Interviewer: What is the target?

Designer: A bacterial four-helix bundle protein, or possibly one domain of it. The binder is a nanobody.

Interviewer: The target sequence is MKEESIIQKKSFAFAIEIYHLSKQLVAKKQFSIADQILRSGTSIGANVEEGHGGHSLKEFSLRISTAYKEAGETRYWLKLLMATGSLSEDQAGKLRTLSLEP

The starting nanobody, numbered sequentially rather than by an antibody scheme, is QVQLQESGGGLVQPGGSLRLSCTASESNIRINLMGWYRQISGKERELVARIVYLFGAPDYSDSVKGRFTITRDNTKNTVYLQMNSLKRGDTAVYYCNAHIDYRDNFYDIWGQGTQVTVSS

Predicted structure:
């Protein structure tokens, strides 16, 4: 059985935290931003997985580039949630620890 | 015009160590992916080690796990490949590769290659 890479593990851990955040936003009836951040935040790991399924360096590089763009969008949503008081200090800390920082 | 400058390499005995370095020539770039591939004579290039900058996560081929370590220096757009416990099967030309964003354009860039020879 093939062992997961570090990038696969980190991107999946990040996706889990985004999922929990999205559910909290839904509970607060913030449906649109919940949907937006769930899509962008989980797309990071999805593209990592697609890159590992490919057989060429070019495919992997394209998937990582796409993951980077999704991370940028996700960072924007996180900044907005912090600025509007919709992101707790605990959640902010967990997401920073998982680090999407370029 | 971003270029990769490689250094390191050479001849070493089995069990020995070498350190490769690779630096991108421009300071105003965003590196998405940077690392090392190798080409054993007569074969296709294969992954050795790379860093996905998004997570700061290294990614290694199975053949080098535990023996090779890739690190980065973000202040100089440089990656290093520390190669320990070298084996004859590690003999190859090692190429630095970077995937970058520069001046709103997307580039996949290769170094010139550095010979590593493991022989007694």
């Amino acid at each position: 059985m093939k062992e997961e890479s570090i990038i696969q593990k980190k991107s999946f851990a990040f996706a889990i935290e985004i999922y929990h955040l999205s559910k909290q936003l839904v509970a607060k009836k913030q449906f649109s931003i919940a949907d937006q951040i769930l899509r962008s935040g989980t797309s990071i790991g999805a593209n990592v997985e697609e890159g590992h399924g490919g057989h060429s360096l070019k495919e992997f590089s394209l998937r990582i580039s796409t993951a980077y763009k999704e991370a940028g969008e996700t960072r924007y949503w996180l900044k907005l949630l912090m600025a509007t008081g919709s992101l707790s200090e605990d959640q902010a800390g967990k997401l920073r620890t998982l680090s999407l920082e370029p | 015009q971003v270029q990769l400058q490689e250094s390191g390499g050479g001849l070493v005995q089995p069990g020995g160590s070498l350190r490769l370095s690779c630096t991108a020539s421009e300071s105003n770039i965003r590196i998405n992916l940077m690392g090392w591939y190798r080409q054993i004579s007569g074969k296709e290039r294969e992954l050795v080690a790379r860093i996905v900058y998004l997570f700061g996560a290294p990614d290694y081929s199975d053949s080098v796990k535990g023996r090779f370590t890739i690190t980065r220096d973000n202040t100089k757009n440089t990656v290093y490949l520390q190669m320990n416990s070298l084996k004859r099967g590690d003999t190859a030309v090692y190429y630095c590769n970077a995937h970058i964003d520069y001046r709103d354009n997307f580039y996949d860039i290769w170094g010139q290659g550095t010979q590593v020879t493991v022989s007694s």

Where is the site?

Designer: Mostly on helices, around target Ile7, Lys10, Phe60, Ile64 and Tyr68, plus loop residues such as Leu100. All structures and outcomes here are computed predictions, unverified by measurement.

Interviewer: Take binder Pro58 to Thr, in CDR2. The proline rests against target Ile6.

Designer: The mutant is predicted to bind far more weakly, and it has no reliable placement. Proline's rigid ring may hold the loop in shape.

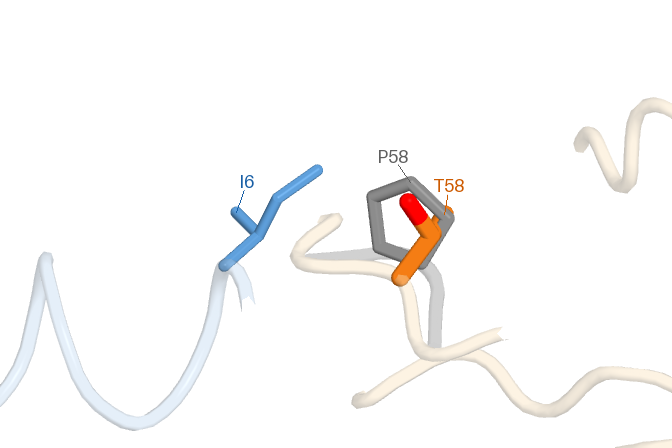
Pro58 to Thr near target Ile6, with the old side chain gray, the new one orange and target residues blue. In every panel, a dashed line is a polar contact in that particular model; the description keeps to bonds found in a majority of the models.

Interviewer: What about Leu54 to His with Phe55 to Tyr? The leucine touches target Ala67, Tyr68, Ala71 and Leu100. The phenylalanine lies among target Ile7, Lys10, Ser11, Ile44, Ser99 and Leu100, its backbone hydrogen-bonding to Lys10.

Designer: The pair is predicted to be strongly deleterious, leaving the pose uncertain. Both swaps add polarity in largely nonpolar surroundings, but either could be responsible.

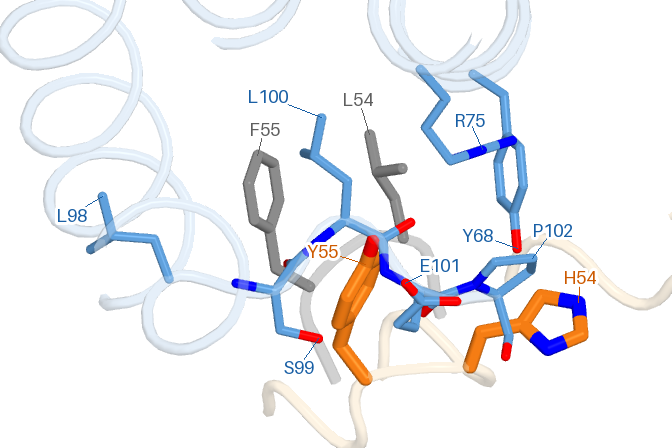
Leu54 to His and Phe55 to Tyr, with target Tyr68, Leu98, Ser99 and Leu100.

Interviewer: And Tyr53 to Arg? That tyrosine only grazes target Tyr68 and Glu101.

Designer: It underperforms badly in silico. No dependable pose emerges, and such light contacts don't explain the loss.

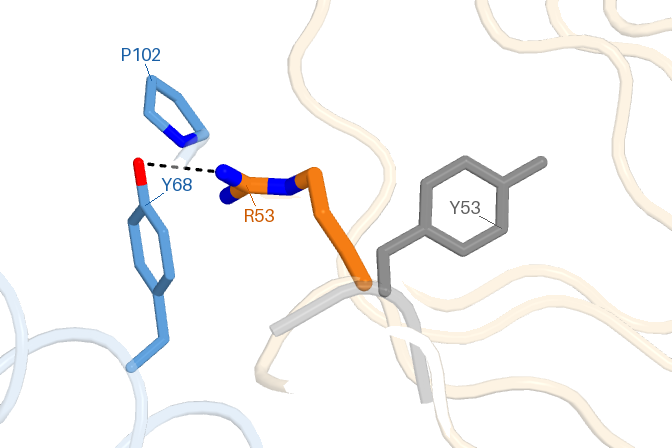
Tyr53 to Arg, with target Tyr68 and Pro102.

Interviewer: Suppose Arg30 goes to Val and Leu54 to Phe. The CDR1 arginine leans on target Tyr68, near the like charge of target Arg75, while the leucine occupies its nonpolar patch.

Designer: That mutant is inferior by the score, and its placement is unclear. Any relief of repulsion may be outweighed by lost arginine packing or an ill-fitting phenyl ring.

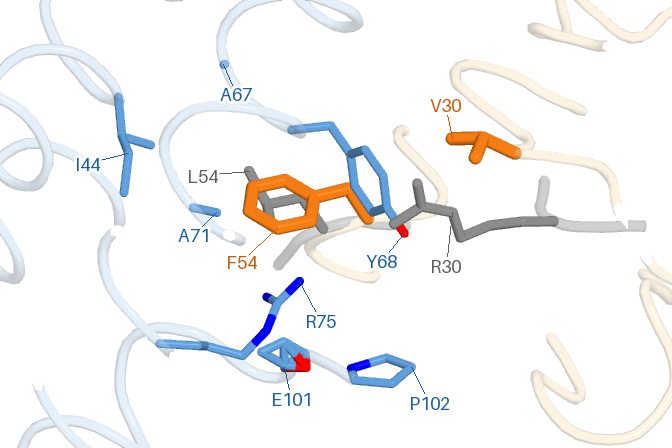
Leu54 to Phe and Arg30 to Val, with target Ala67, Tyr68, Ala71 and Arg75.

Interviewer: How about Leu54 to Ala alone, at that same patch?

Designer: Predicted binding is much worse, without a trustworthy pose. A methyl group probably cannot fill the space leucine occupies.

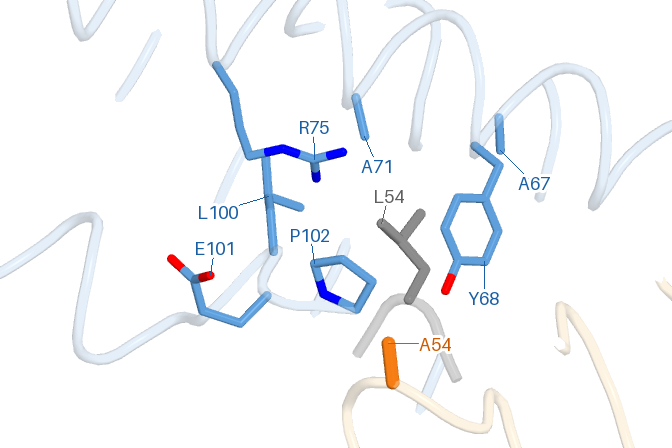
Leu54 to Ala, with target Ala67, Tyr68, Ala71 and Leu100.

Interviewer: What of Gly56 to Asn? This CDR2 glycine has no consistent contact with the target.

Designer: The swap is predicted to be beneficial and is carried forward. Asparagine only brushes target Lys10, which explains little. It may steady the turn, since it tolerates backbone angles that glycine often adopts.

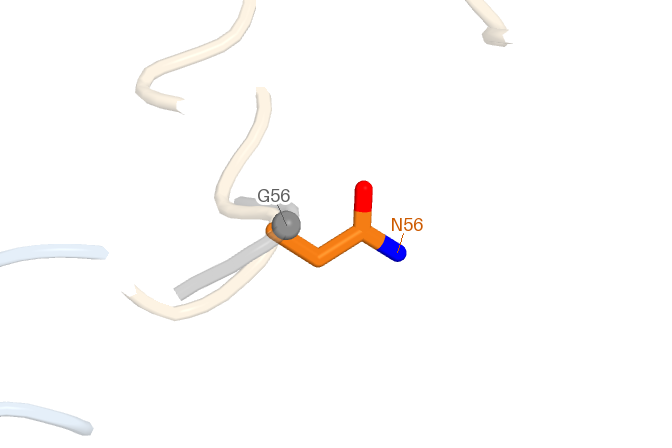
Gly56 to Asn, with no target residue close enough to be drawn.

Interviewer: Take Val52 to Trp, also in CDR2. The valine now meets target Ile7, Phe60 and Ile64.

Designer: The mutant is predicted to bind more tightly and becomes the best design so far. Tryptophan has the same partners, but its broad ring probably fills the space between them better. Binder Leu54 also gains a backbone hydrogen bond to target Tyr68, and binder His99 reaches target Ile64.

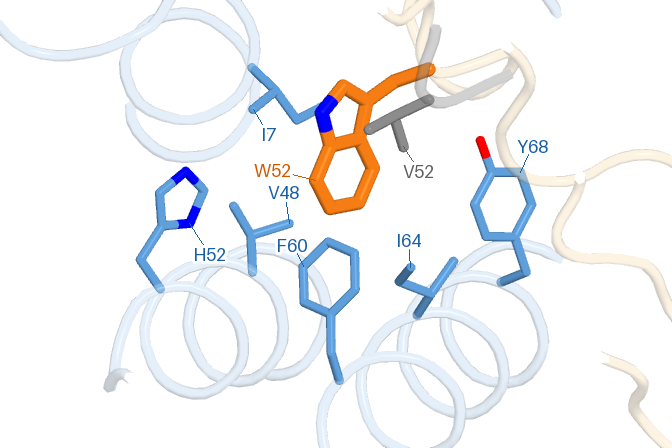
Val52 to Trp, with target Ile7, Val48, Phe60 and Ile64.

Interviewer: And Trp52 to Ile, against those same residues?

Designer: By the score, it is far inferior. Isoleucine keeps those partners, but both accompanying gains vanish, while binder Asn32 picks up target Ser65 and His99 picks up target Leu57. Being hydrophobic seems insufficient without the ring's bulk.

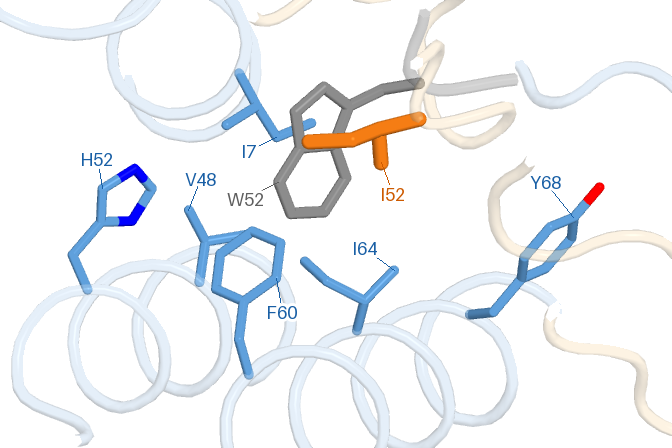
Trp52 to Ile, with target Ile7, Phe60 and Ile64.

Interviewer: What if Trp52 goes to Glu, leaving that nonpolar cluster, and Asn56 returns to Gly? The asparagine skims target Lys10 and Leu100.

Designer: The mutant is expected to bind much more weakly, and the model cannot place it reliably. Burying a carboxylate is probably costly, though undoing the earlier swap may contribute.

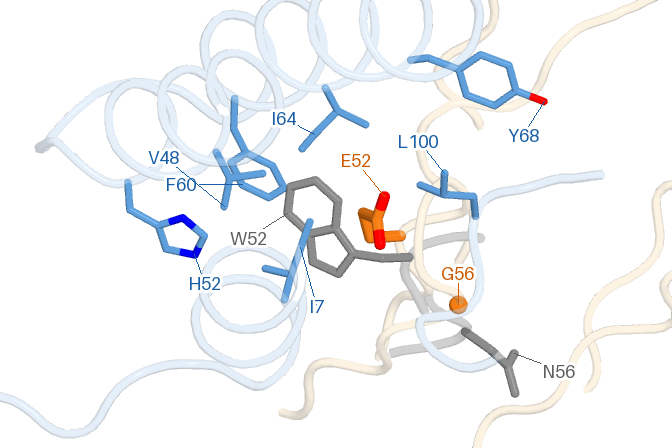
Trp52 to Glu and Asn56 to Gly, with target Ile7, Phe60, Ile64 and Leu100.

Interviewer: Then Trp52 to Arg alone, facing the same cluster?

Designer: That is predicted to be severely deleterious, with no settled pose. Arginine is large, but its charge likely suits these nonpolar neighbors poorly.

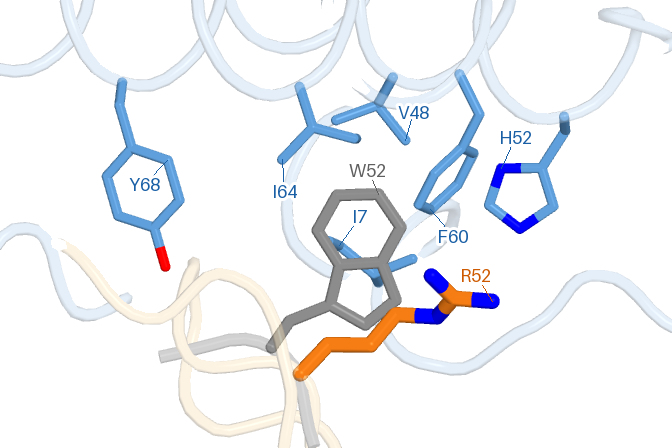
Trp52 to Arg, with target Ile7, Val48, Phe60 and Ile64.

Interviewer: In CDR3, consider His99 to Arg. The histidine contacts target Phe60, Ser61 and Ile64, and hydrogen-bonds to Ser61.

Designer: It underperforms the best design so far in silico. Arginine keeps only a glancing contact with Phe60, and binder Leu33 loses target Ile64. The compact ring apparently combines packing and hydrogen bonding in a way the long chain cannot.

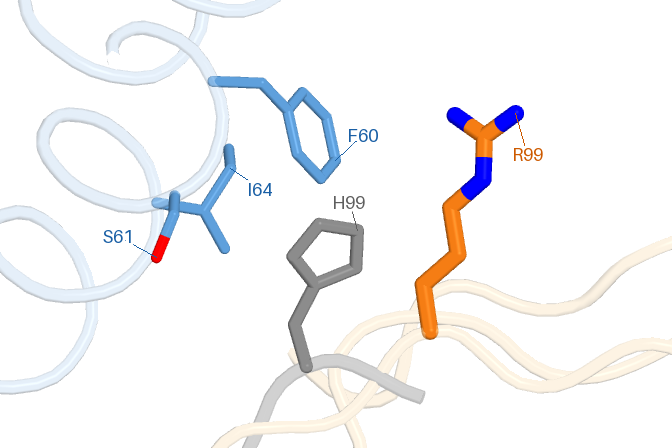
His99 to Arg, with target Phe60, Ser61 and Ile64.

Interviewer: What about Phe55 to Pro with Asp101 to Asn? The phenylalanine now touches target Ile7, Lys10, Ser11, Phe14 and Leu98, keeping its backbone bond. The CDR3 aspartate hydrogen-bonds to target Ser65.

Designer: The mutant is predicted to bind worse. The pose shifts: proline touches only target Ile6 and Lys10, without the bond, and asparagine just grazes target Tyr68. Binder Leu54 trades Tyr68 for target Glu101 and Pro102. Losing the aromatic ring is a plausible cause, but neither swap is isolated.

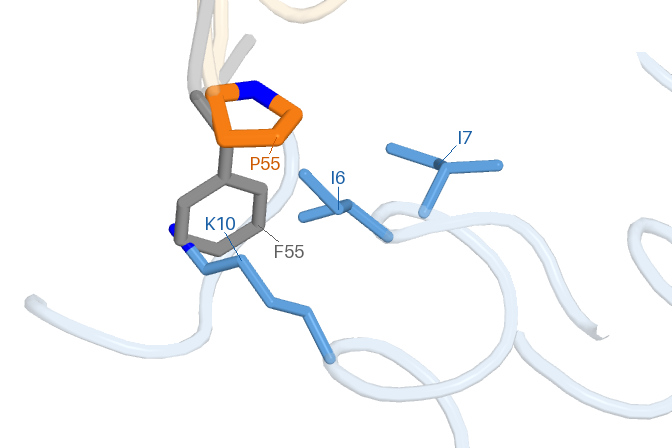
Phe55 to Pro, with target Ile6, Ile7 and Lys10.

Interviewer: And Ala57 to Lys? This CDR2 alanine nestles against target Ile6 and Ile7.

Designer: A large drop in binding is predicted, and the pose becomes doubtful. Lysine may be too long for the spot, and it brings positive charge near target Lys9 and Lys10.

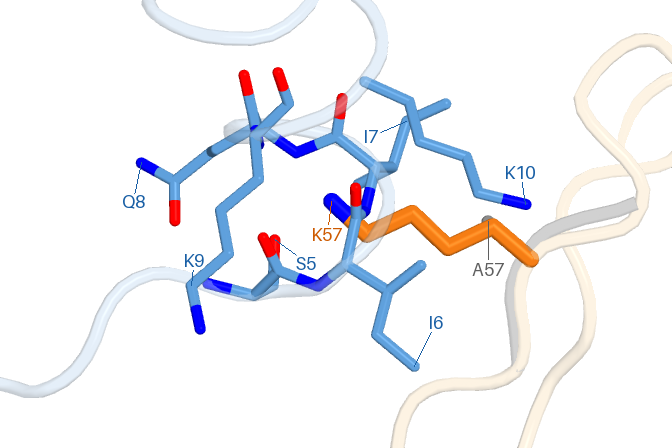
Ala57 to Lys, with target Ile6, Ile7, Lys9 and Lys10.

Interviewer: In CDR1, take Ile29 to Val with Asn32 to Val. The isoleucine has no lasting target contact. The asparagine touches target Ile64 and Tyr68, with a backbone hydrogen bond to Tyr68.

Designer: This mutant outperforms the best design so far in silico and replaces it. Val29 stays clear of the target, while Val32 lies against Tyr68 without the bond. Binder Leu54 lets go of Tyr68, binder Asp101 now touches and hydrogen-bonds to it, and binder Phe106 gains target Ile64. That rearrangement may be the benefit, though neither swap can take sole credit.

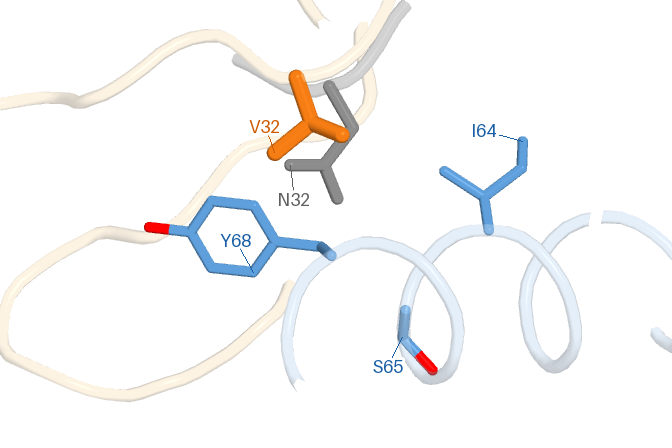
Asn32 to Val, with target Ile64, Ser65 and Tyr68.

Interviewer: How about Tyr53 to Asn with Phe106 to Tyr? The tyrosine now lacks any regular target contact, and the CDR3 phenylalanine covers target Ile64 and Ser65.

Designer: Together they are predicted to be highly deleterious. Asn53 reaches target Leu100, but Tyr106 keeps only Ser65. Binder His99 also loses Ile64, and binder Phe55 trades target Ile44 and Ser99 for Thr97. Tyr53 may support its loop, or the added hydroxyl may disturb CDR3.

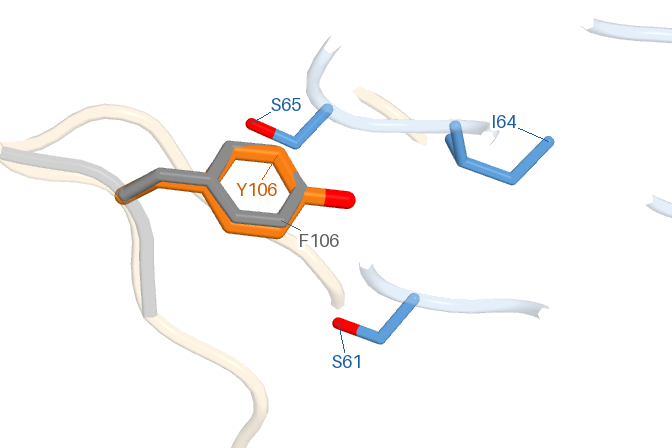
Phe106 to Tyr, with target Ser61, Ile64 and Ser65.

Interviewer: And Phe106 to Ile alone, from that seat on Ile64 and Ser65?

Designer: It is predicted to be roughly neutral and is not kept. The pose shifts, putting isoleucine against target Lys58, Ser61 and Leu62. Binder Leu33 loses target Phe60 and Ile64, while binder Arg30 gains target Tyr68 and Lys69. The new contacts may simply offset the lost ones.

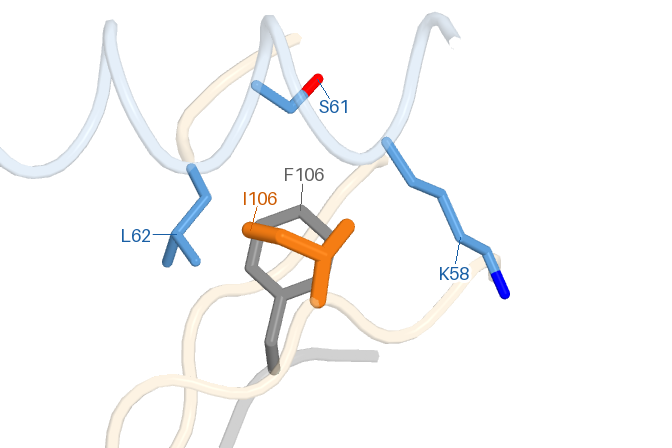
Phe106 to Ile, with target Lys58, Ser61 and Leu62.

Interviewer: What about Leu54 to Gln? By now the leucine rests only on target Leu100.

Designer: The mutant is far inferior by the score. Glutamine touches target Glu101 and forms a backbone-to-backbone hydrogen bond with Leu100, which apparently cannot replace leucine's nonpolar fit.

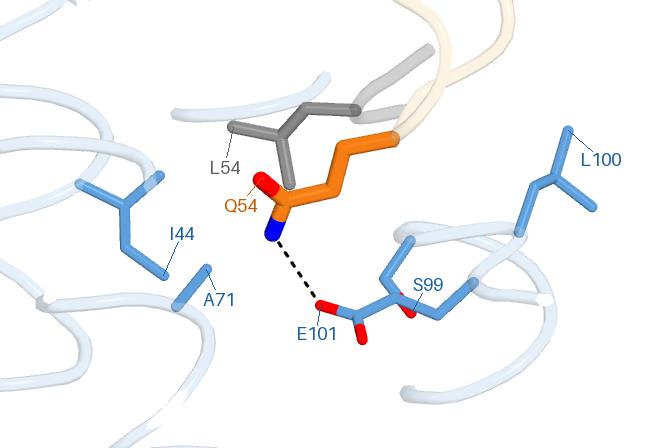
Leu54 to Gln, with target Ser99, Leu100 and Glu101.

Interviewer: Which design is best overall?

Designer: The one combining Ile29 to Val, Asn32 to Val, Val52 to Trp and Gly56 to Asn. It is predicted to bind far better than the start, with a confidently modelled interface. Its sequence is QVQLQESGGGLVQPGGSLRLSCTASESNVRIVLMGWYRQISGKERELVARIWYLFNAPDYSDSVKGRFTITRDNTKNTVYLQMNSLKRGDTAVYYCNAHIDYRDNFYDIWGQGTQVTVSS

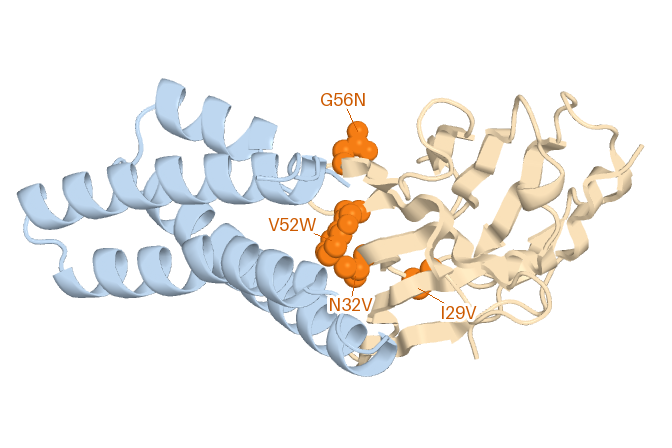
The final complex, with the target pale blue, the binder pale orange and side chains that differ from the start as orange spheres.

Interviewer: So what does this target want from a binder?

Designer: The predictions favor a nonpolar CDR2 surface: a large aromatic at binder position 52 against target Ile7, Val48, Phe60 and Ile64, leucine at 54 by target Leu100, small alanine at 57 and proline at 58 by target Ile6. Asparagine is preferred to glycine at 56. Phe55, reaching target Ile7, Phe14 and Ile44, and Tyr53 both look worth keeping, though Phe55 is only changed in pairs.

Around that core, they favor binder His99 hydrogen-bonding to target Ser61, and binder Val32 and Asp101 meeting target Tyr68, with Val29 alongside. Position 106 accepts phenylalanine or isoleucine, while framework Tyr37 and Trp110 cover target Leu57. They disfavor charge at 52 or 57, arginine at 53 or 99, a smaller side chain at 52, and a tiny or polar one at 54.